A leucine sits among arginines and glutamates on the last helix of bacterial ribosome-binding factor A, the target of this 94-residue minibinder. The site also takes in the target's first helix and nearby strands. All structures and binding outcomes here come from computation, not measurement.

Target sequence: MGRKWIARVREEIKRRLSEILEFGTRDPRLELVTVMDVRISSDLNYATIYVSVTGREASEEEAIKVLNEHRGFFRSELAKRLTLRHTPELRFELDLVEKRARRIEEVLREEGSRNL

Starting binder: MLRVEVERVIEVDGNRFLWTQTNDELPGGRLKVSIRLRNLSDEIGTEYYLKFLLEVKPFKSEEELERLARRLADKSEDAVKEFARARLEKERAQ

In silico complex, binder last:
């Protein structure tokens, strides 16, 4: 498998999971979860999904718990949307390094508060 | 409930991104702001999707929401570019 093919698989997984989170779930604990990055093992058997949760730091632990408790659901939904022979097992982790999303949130909140 | 969209193209480190922002009014004086960035300059069309929830007063019209949505895009553009730049650097490091 070439490097371009792997990058396309990672991006497709990211997009399909984002769609599932936005349109395929109704759990309010997952409302503000975004997929930031996907890493796949070389044998394509495992994928780590890095997520960010905006707006509620106390909910990050709960969101990760809920995502991993339901990873079978997400894998099943992902398998319906991918053309891979084998859909990887999923594990969800927080994207610990993304300070720039917090900066965007700060700017938006400041401007939104002026609308109050 | 009101919903408006804002669209623009931004350029970051030689990459053009299509910025598609949706702004959905929600009950309880809340506004959900979603920003999708699609890289138009790479072959795979890498996308980033960000979601935020703001406290706002109820809107009297779609025009009022549209004005706020455009201000949100204008005020956040630099921060969004810094986010995109960081993601581009991370992709190159991999």
């Amino acid at each position: 498998m070439g490097r371009k093919w792997i990058a396309r698989v990672r991006e497709e997984i990211k997009r399909r999971l984002s769609e599932i989170l936005e349109f395929g779930t109704r759990d309010p604990r997952l409302e503000l979860v975004t997929v930031m990055d996907v890493r796949i093992s070389s044998d394509l058997n495992y994928a780590t999904i890095y997520v960010s949760v905006t707006g509620r730091e106390a909910s990050e632990e709960e969101a990760i718990k809920v995502l991993n408790e339901h990873r079978g659901f997400f894998r099943s939904e992902l398998a319906k949307r991918l053309t891979l022979r084998h859909t990887p097992e999923l594990r969800f982790e927080l994207d610990l390094v993304e300070k720039r999303a917090r900066r965007i949130e700060e700017v938006l909140r400041e401007e939104g508060s002026r609308n109050l | 409930m009101l919903r408006v969209e804002v669209e623009r193209v931004i350029e970051v480190d030689g990459n053009r991104f299509l910025w598609t922002q949706t702004n959905d009014e929600l009950p309880g004086g809340r506004l959900k702001v979603s920003i999708r960035l699609r890289n138009l300059s790479d072959e795979i069309g890498t996308e980033y999707y960000l979601k935020f929830l703001l406290e706002v007063k109820p809107f009297k019209s779609e025009e009022e929401l549209e004005r706020l949505a455009r201000r949100l895009a204008d005020k956040s553009e630099d921060a969004v570019k810094e986010f995109a730049r960081a993601r581009l650097e991370k992709e190159r490091a991999q």

Each trial mutates the best design so far, initially the starting binder, and is compared with it. Mutated residues are always the binder's, and the partners they touch are the target's.

## Trial 1

Binder T46, in a loop, rests on target E11, and A86, on the helix, meets R100. Is T46N+A86I likely to strengthen binding?

Result: No, it probably weakens it. N46 only grazes E11 and K14, while I86 adds contact with E98. Looser loop packing may outweigh that addition.

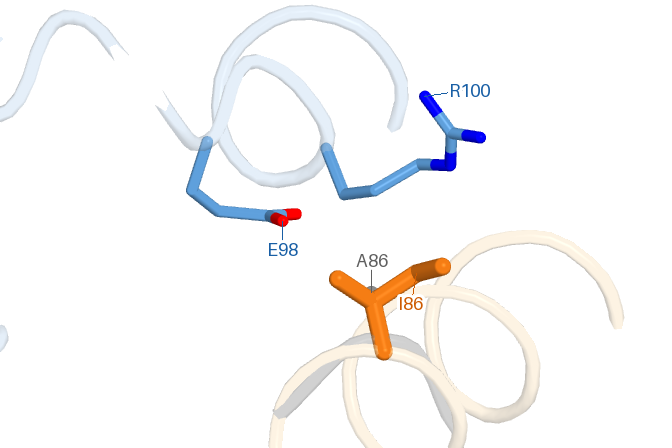
A86I beside target E98 and R100, with the old side chain gray, the new one orange and target residues blue. Dashes in these pictures mark polar contacts in a single prediction; the text counts only contacts that most of the models share.

## Trial 2

Loop residue I44 packs against target A7 and R8, and helical K90 forms a salt bridge with D37. Is the I44E+K90L variant a stronger binder?

Result: No, it is predicted to bind about as well. E44 hardly reaches A7, but L90 finds L96 and V97, perhaps offsetting the losses.

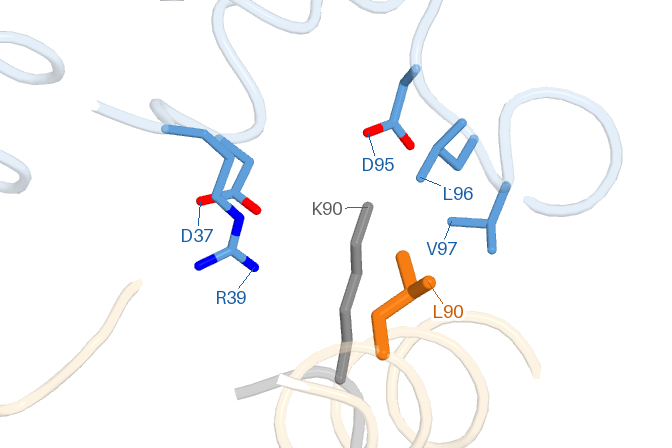
K90L with target D37, R39, D95, L96 and V97.

## Trial 3

L54, on the binder's fourth strand, lies against target L108 and R109, and loop residue K57 against N115 and L116. What happens to binding with L54Q+K57A?

Result: Binding probably deteriorates. Q54 hydrogen-bonds to the L108 backbone but loses R109, and A57 keeps only L116. A polar amide may be poor compensation for lost packing.

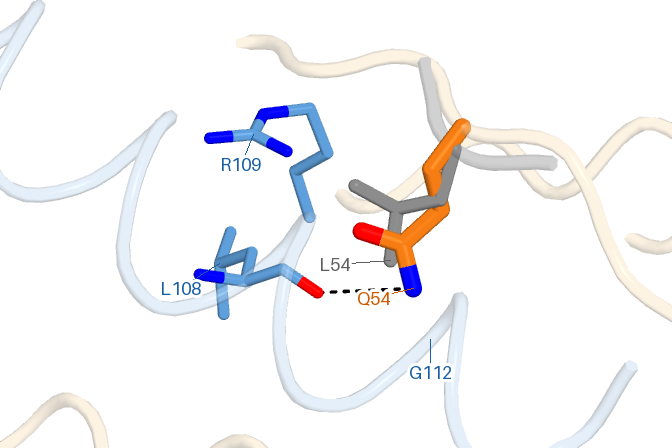
L54Q with target L108, R109 and G112.

## Trial 4

L54 touches target L108 and R109, while loop residue F59 just brushes N115. Does L54E+F59R gain affinity?

Result: No, it reduces predicted affinity. E54 keeps both partners but sits near E105, which may repel it. R59 makes no lasting contact.

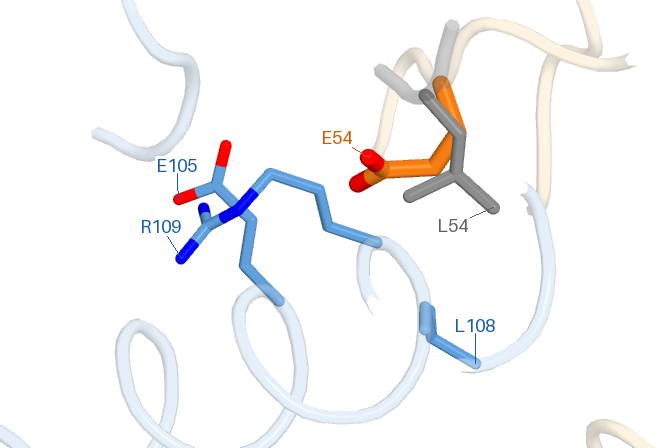
L54E with target E105, L108 and R109.

## Trial 5

I44 covers target A7 and R8, and its backbone hydrogen-bonds to R15, which strand residue E47 also touches. How does I44P+E47V fare?

Result: It fares worse in the prediction. Both R15 contacts disappear, a plausible cause. Proline has no backbone NH to donate and also restricts a loop's shape.

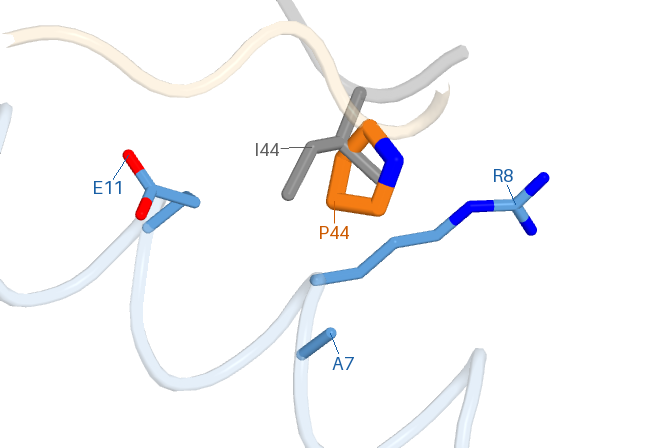
I44P with target A7, R8 and E11.

## Trial 6

Strand residue T22 has no steady partner, and helical S76 touches target L108. Does T22I+S76T weaken or strengthen the grip?

Result: Neither, the modelled grip is essentially unchanged. I22 stays out of the interface. T76 adds I104 and V107, without evident benefit.

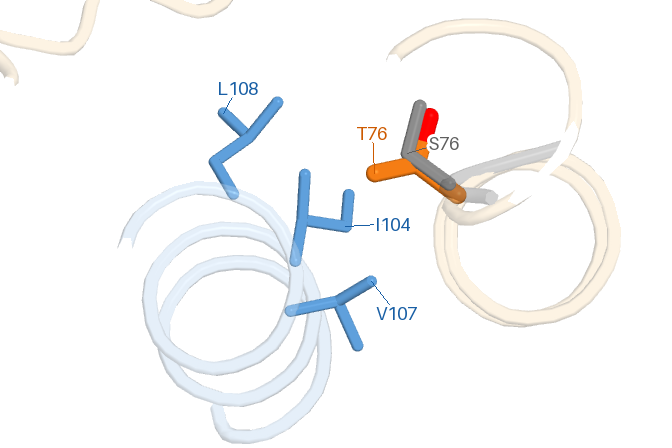
S76T with target I104, V107 and L108.

## Trial 7

L54 rests on target L108 and R109, and helical E82 skims R100. Is L54V+E82M likely to strengthen binding?

Result: No, it is probably neutral. V54 retains L108, and M82 stays marginal. A smaller aliphatic residue seems adequate at 54.

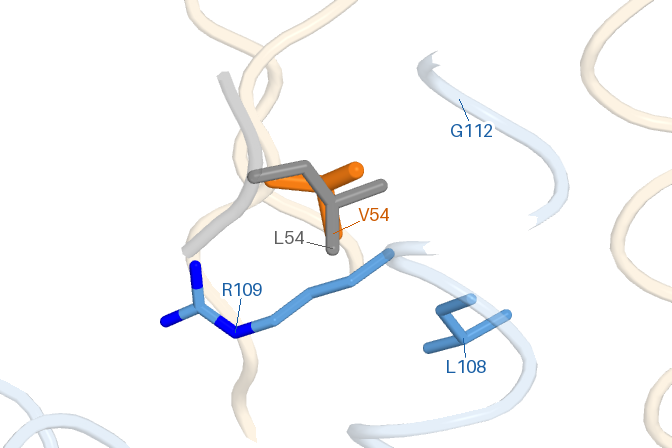
L54V with target L108, R109 and G112.

## Trial 8

L54 meets target L108 and R109, while helical F83 spans M36, E98, R100 and I104. Is L54I+F83D a stronger binder?

Result: No, its computed binding is about the same. I54 preserves leucine's contacts, and D83 keeps only R100 and I104. The contacts do not explain why losing the ring is tolerated.

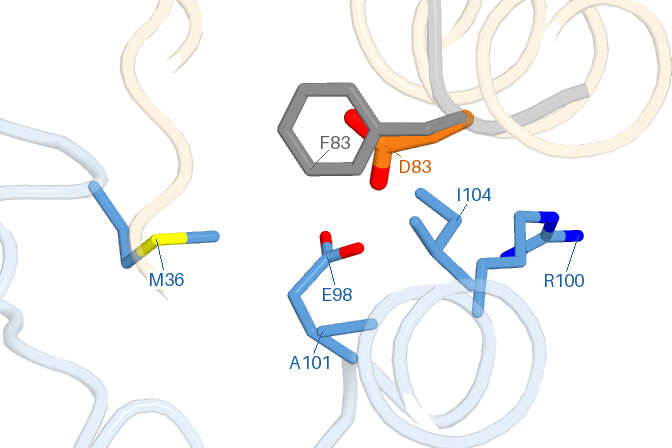
F83D with target M36, E98, R100, A101 and I104.

## Trial 9

Neither strand residue N15 nor helical A73 steadily touches the target. What happens to binding with N15E+A73M?

Result: Binding probably improves, and both mutations are carried forward. Neither new residue contacts the target, although binder Y49 now packs against S18. An indirect effect on the binder's fold is possible, but the contacts leave the gain unexplained.

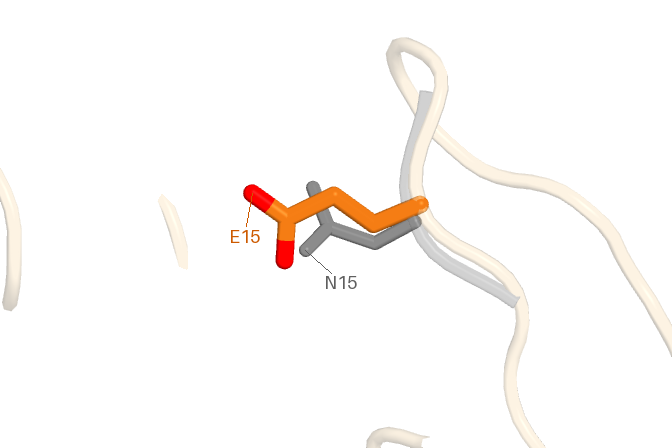
N15E, with no target residue close enough to draw.

## Trial 10

S76 now only skims target V107 and L108, and terminal Q94 hydrogen-bonds to R39. Does S76M+Q94A gain affinity?

Result: No, predicted affinity falls. M76 packs against I104, V107 and L108, while A94 loses touch. The missing hydrogen bond or crowding by methionine could be responsible.

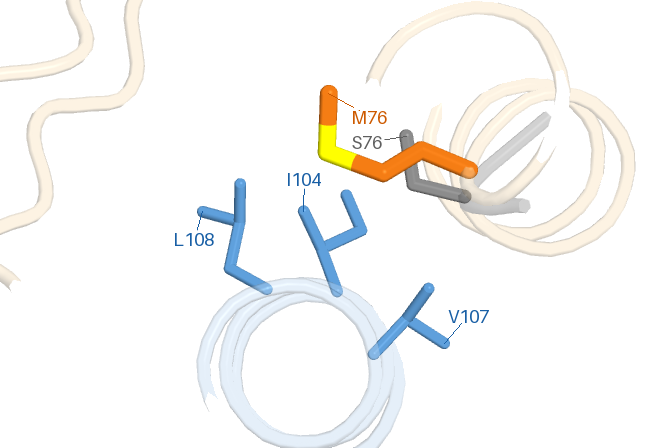
S76M with target I104, V107 and L108.

## Trial 11

Strand residue R30 grazes target E31, and helical R87 forms salt bridges with D95 and E98. How does R30S+R87A fare?

Result: It fares far worse in the prediction. Neither replacement holds a contact. Removing a long side chain from that acidic patch is the likelier cause, though it is not tested alone.

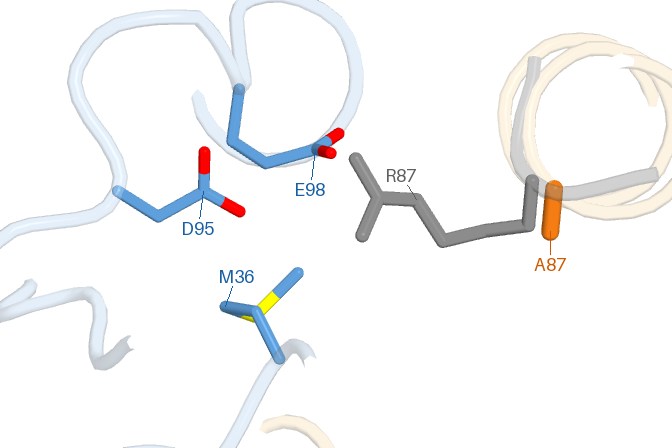
R87A with target M36, D95 and E98.

## Trial 12

Strand residue Y48 hardly reaches target K14, and L54 sits on L108 and R109. Does Y48W+L54W weaken or strengthen the grip?

Result: It greatly weakens the modelled grip. W48 hydrogen-bonds to the M36 backbone, and W54 adds G112. Despite these new contacts, the bulky rings may spoil the fit.

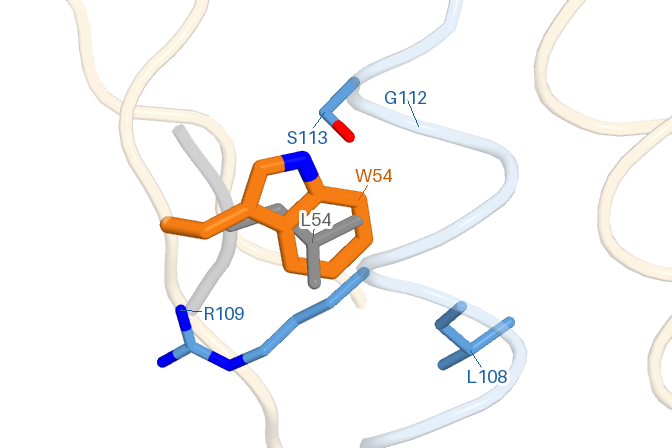
L54W with target L108, R109, G112 and S113.

## Trial 13

Strand residue L53 touches target L32 and makes a backbone hydrogen bond to R109, while A86 meets R100. Is L53M+A86V likely to strengthen binding?

Result: No, it is probably neutral. The hydrogen bond goes, but both substitutes keep their packing partners, which apparently suffices.

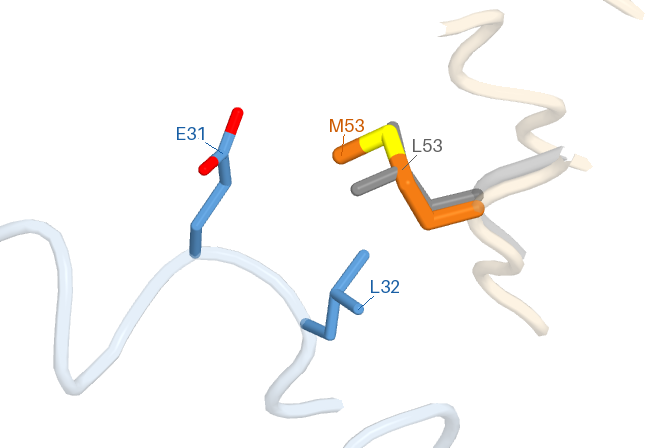
L53M with target E31 and L32.

## Trial 14

I44 lies across target A7, R8 and E11, and K90 pairs with D37. Is I44D+K90N a stronger binder?

Result: No, it is predicted to be much weaker. D44 trades its packing and R15 hydrogen bond for a salt bridge with R8, and N90 scarcely reaches D37. Unlike in trial 2, position 90 finds no hydrophobic contacts that might compensate.

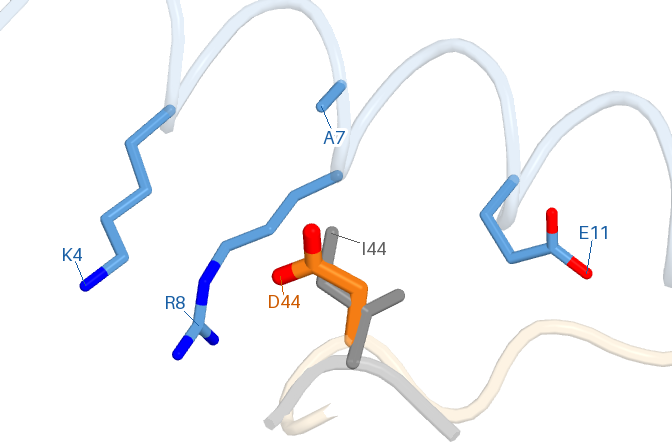
I44D with target K4, A7, R8 and E11.

## Trial 15

Loop residue E43 forms salt bridges with target K4 and R8, and strand residue E55 brushes G112 and L116. What happens to binding with E43R+E55D?

Result: Binding probably stays level. R43 brings positive charge near K4, and D55 packs against L116. The lost bridges may be worth little, as is common for solvent-exposed pairs.

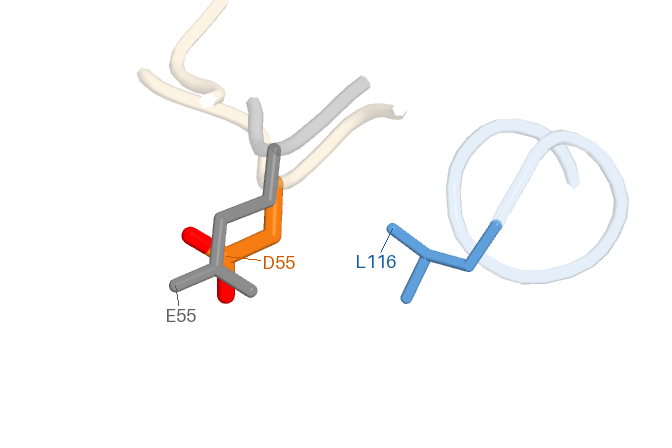
E55D with target L116.

## Trial 16

Strand residue S34 has no steady partner, and helical A79 touches target R103 and I104. Does S34K+A79L gain affinity?

Result: Yes, predicted affinity improves, and both mutations are kept. K34 forms a salt bridge with E22, and L79 extends to V107. Complementary charge, fuller hydrophobic packing or both could account for it.

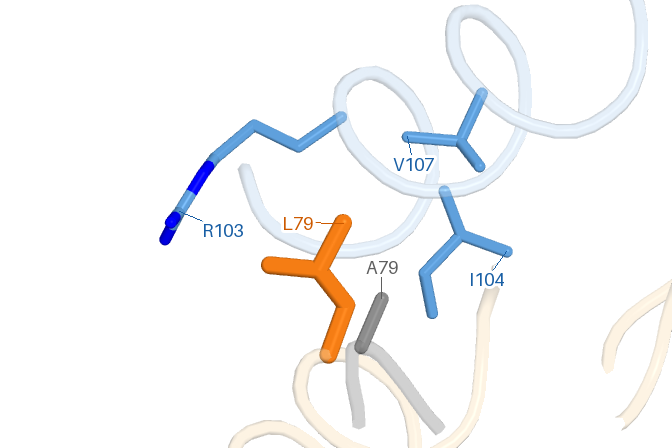
A79L with target R103, I104 and V107.

## Trial 17

L54 packs against target L108 and R109, and F83 against M36, E98 and R100. How does L54K+F83V fare?

Result: It fares far worse in the prediction. K54 swaps packing for hydrogen bonds to the L108 and E111 backbone, and V83 loses M36. Since aspartate was tolerated at 83, suspicion falls mainly on the lysine.

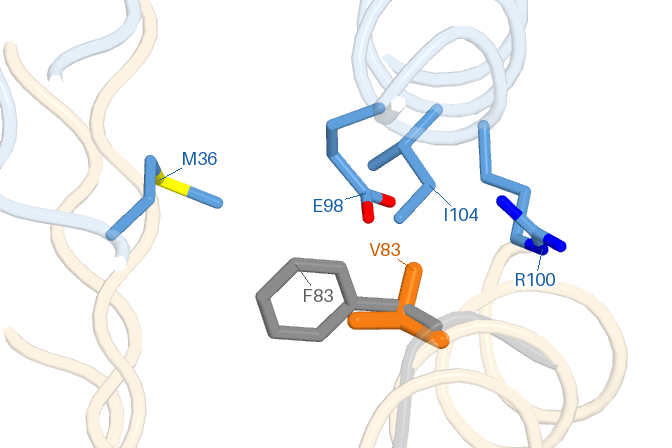
F83V with target M36, E98, R100 and I104.

## Trial 18

Strand residue Y49 rests on target S18, and L79 on R103, I104 and V107. Does Y49D+L79V weaken or strengthen the grip?

Result: It weakens the modelled grip. D49 only skims S18 and T34, and V79 loses R103. Both shorter side chains probably cover the target less well.

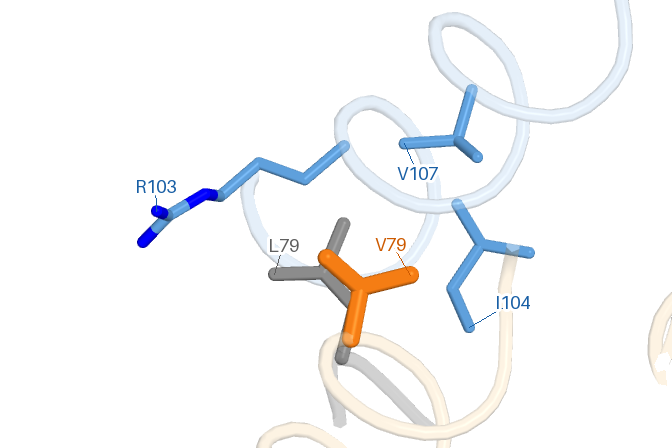
L79V with target R103, I104 and V107.

## Trial 19

E47 forms a salt bridge with target R15 but lies near acidic E11, while R87 pairs with D95 and E98. Is E47L+R87M likely to strengthen binding?

Result: No, it is probably neutral. L47 keeps its R15 packing and backbone hydrogen bonds to E11 and K14, while M87 merely brushes M36. Relieved repulsion at 47 might offset the lost bridges, or length may matter more than charge at 87.

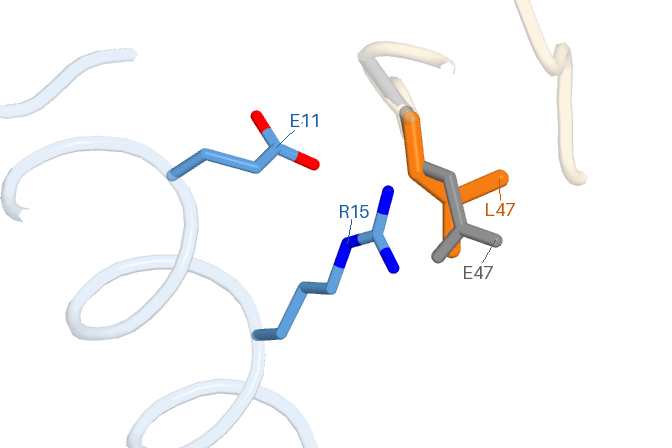
E47L with target E11 and R15.

## What the target wants

The best design comes from trial 16 and carries N15E+S34K+A73M+A79L. It is predicted to bind far better than the start, with a confidently modelled interface.

Final binder: MLRVEVERVIEVDGERFLWTQTNDELPGGRLKVKIRLRNLSDEIGTEYYLKFLLEVKPFKSEEELERLARRLMDKSEDLVKEFARARLEKERAQ

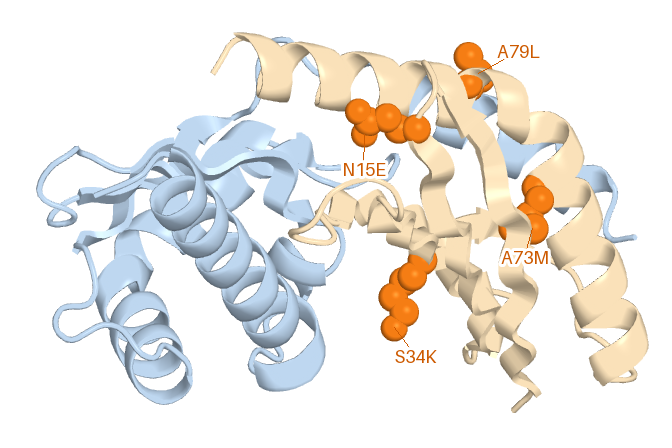
The final complex, with the target pale blue, the binder pale orange and side chains that differ from the start as orange spheres.

Because mutations came in pairs, each position's preference is an inference. The predictions favor hydrophobic cover for target I104, V107 and L108, supplied by binder F52, L54, L72 and L79. Position 54 gives the clearest pattern: leucine, isoleucine and valine are tolerated, whereas every variant with a polar, charged or bulky aromatic residue there ranks lower.

Along the target's first helix, the predictions favor keeping binder I44, T46 and Y49, a residue at 47 long enough to pack against target R15, and lysine at 34 facing target E22. Near target D37, D95 and E98, they favor long side chains at binder 87 and 90, though these need not be charged. Binder E15 and M73 are worth retaining for reasons that remain unclear.

The predictions argue against proline or aspartate at binder 44, alanine at 87, shrinking 49 and 79 together, and adding bulk simply to make more contacts.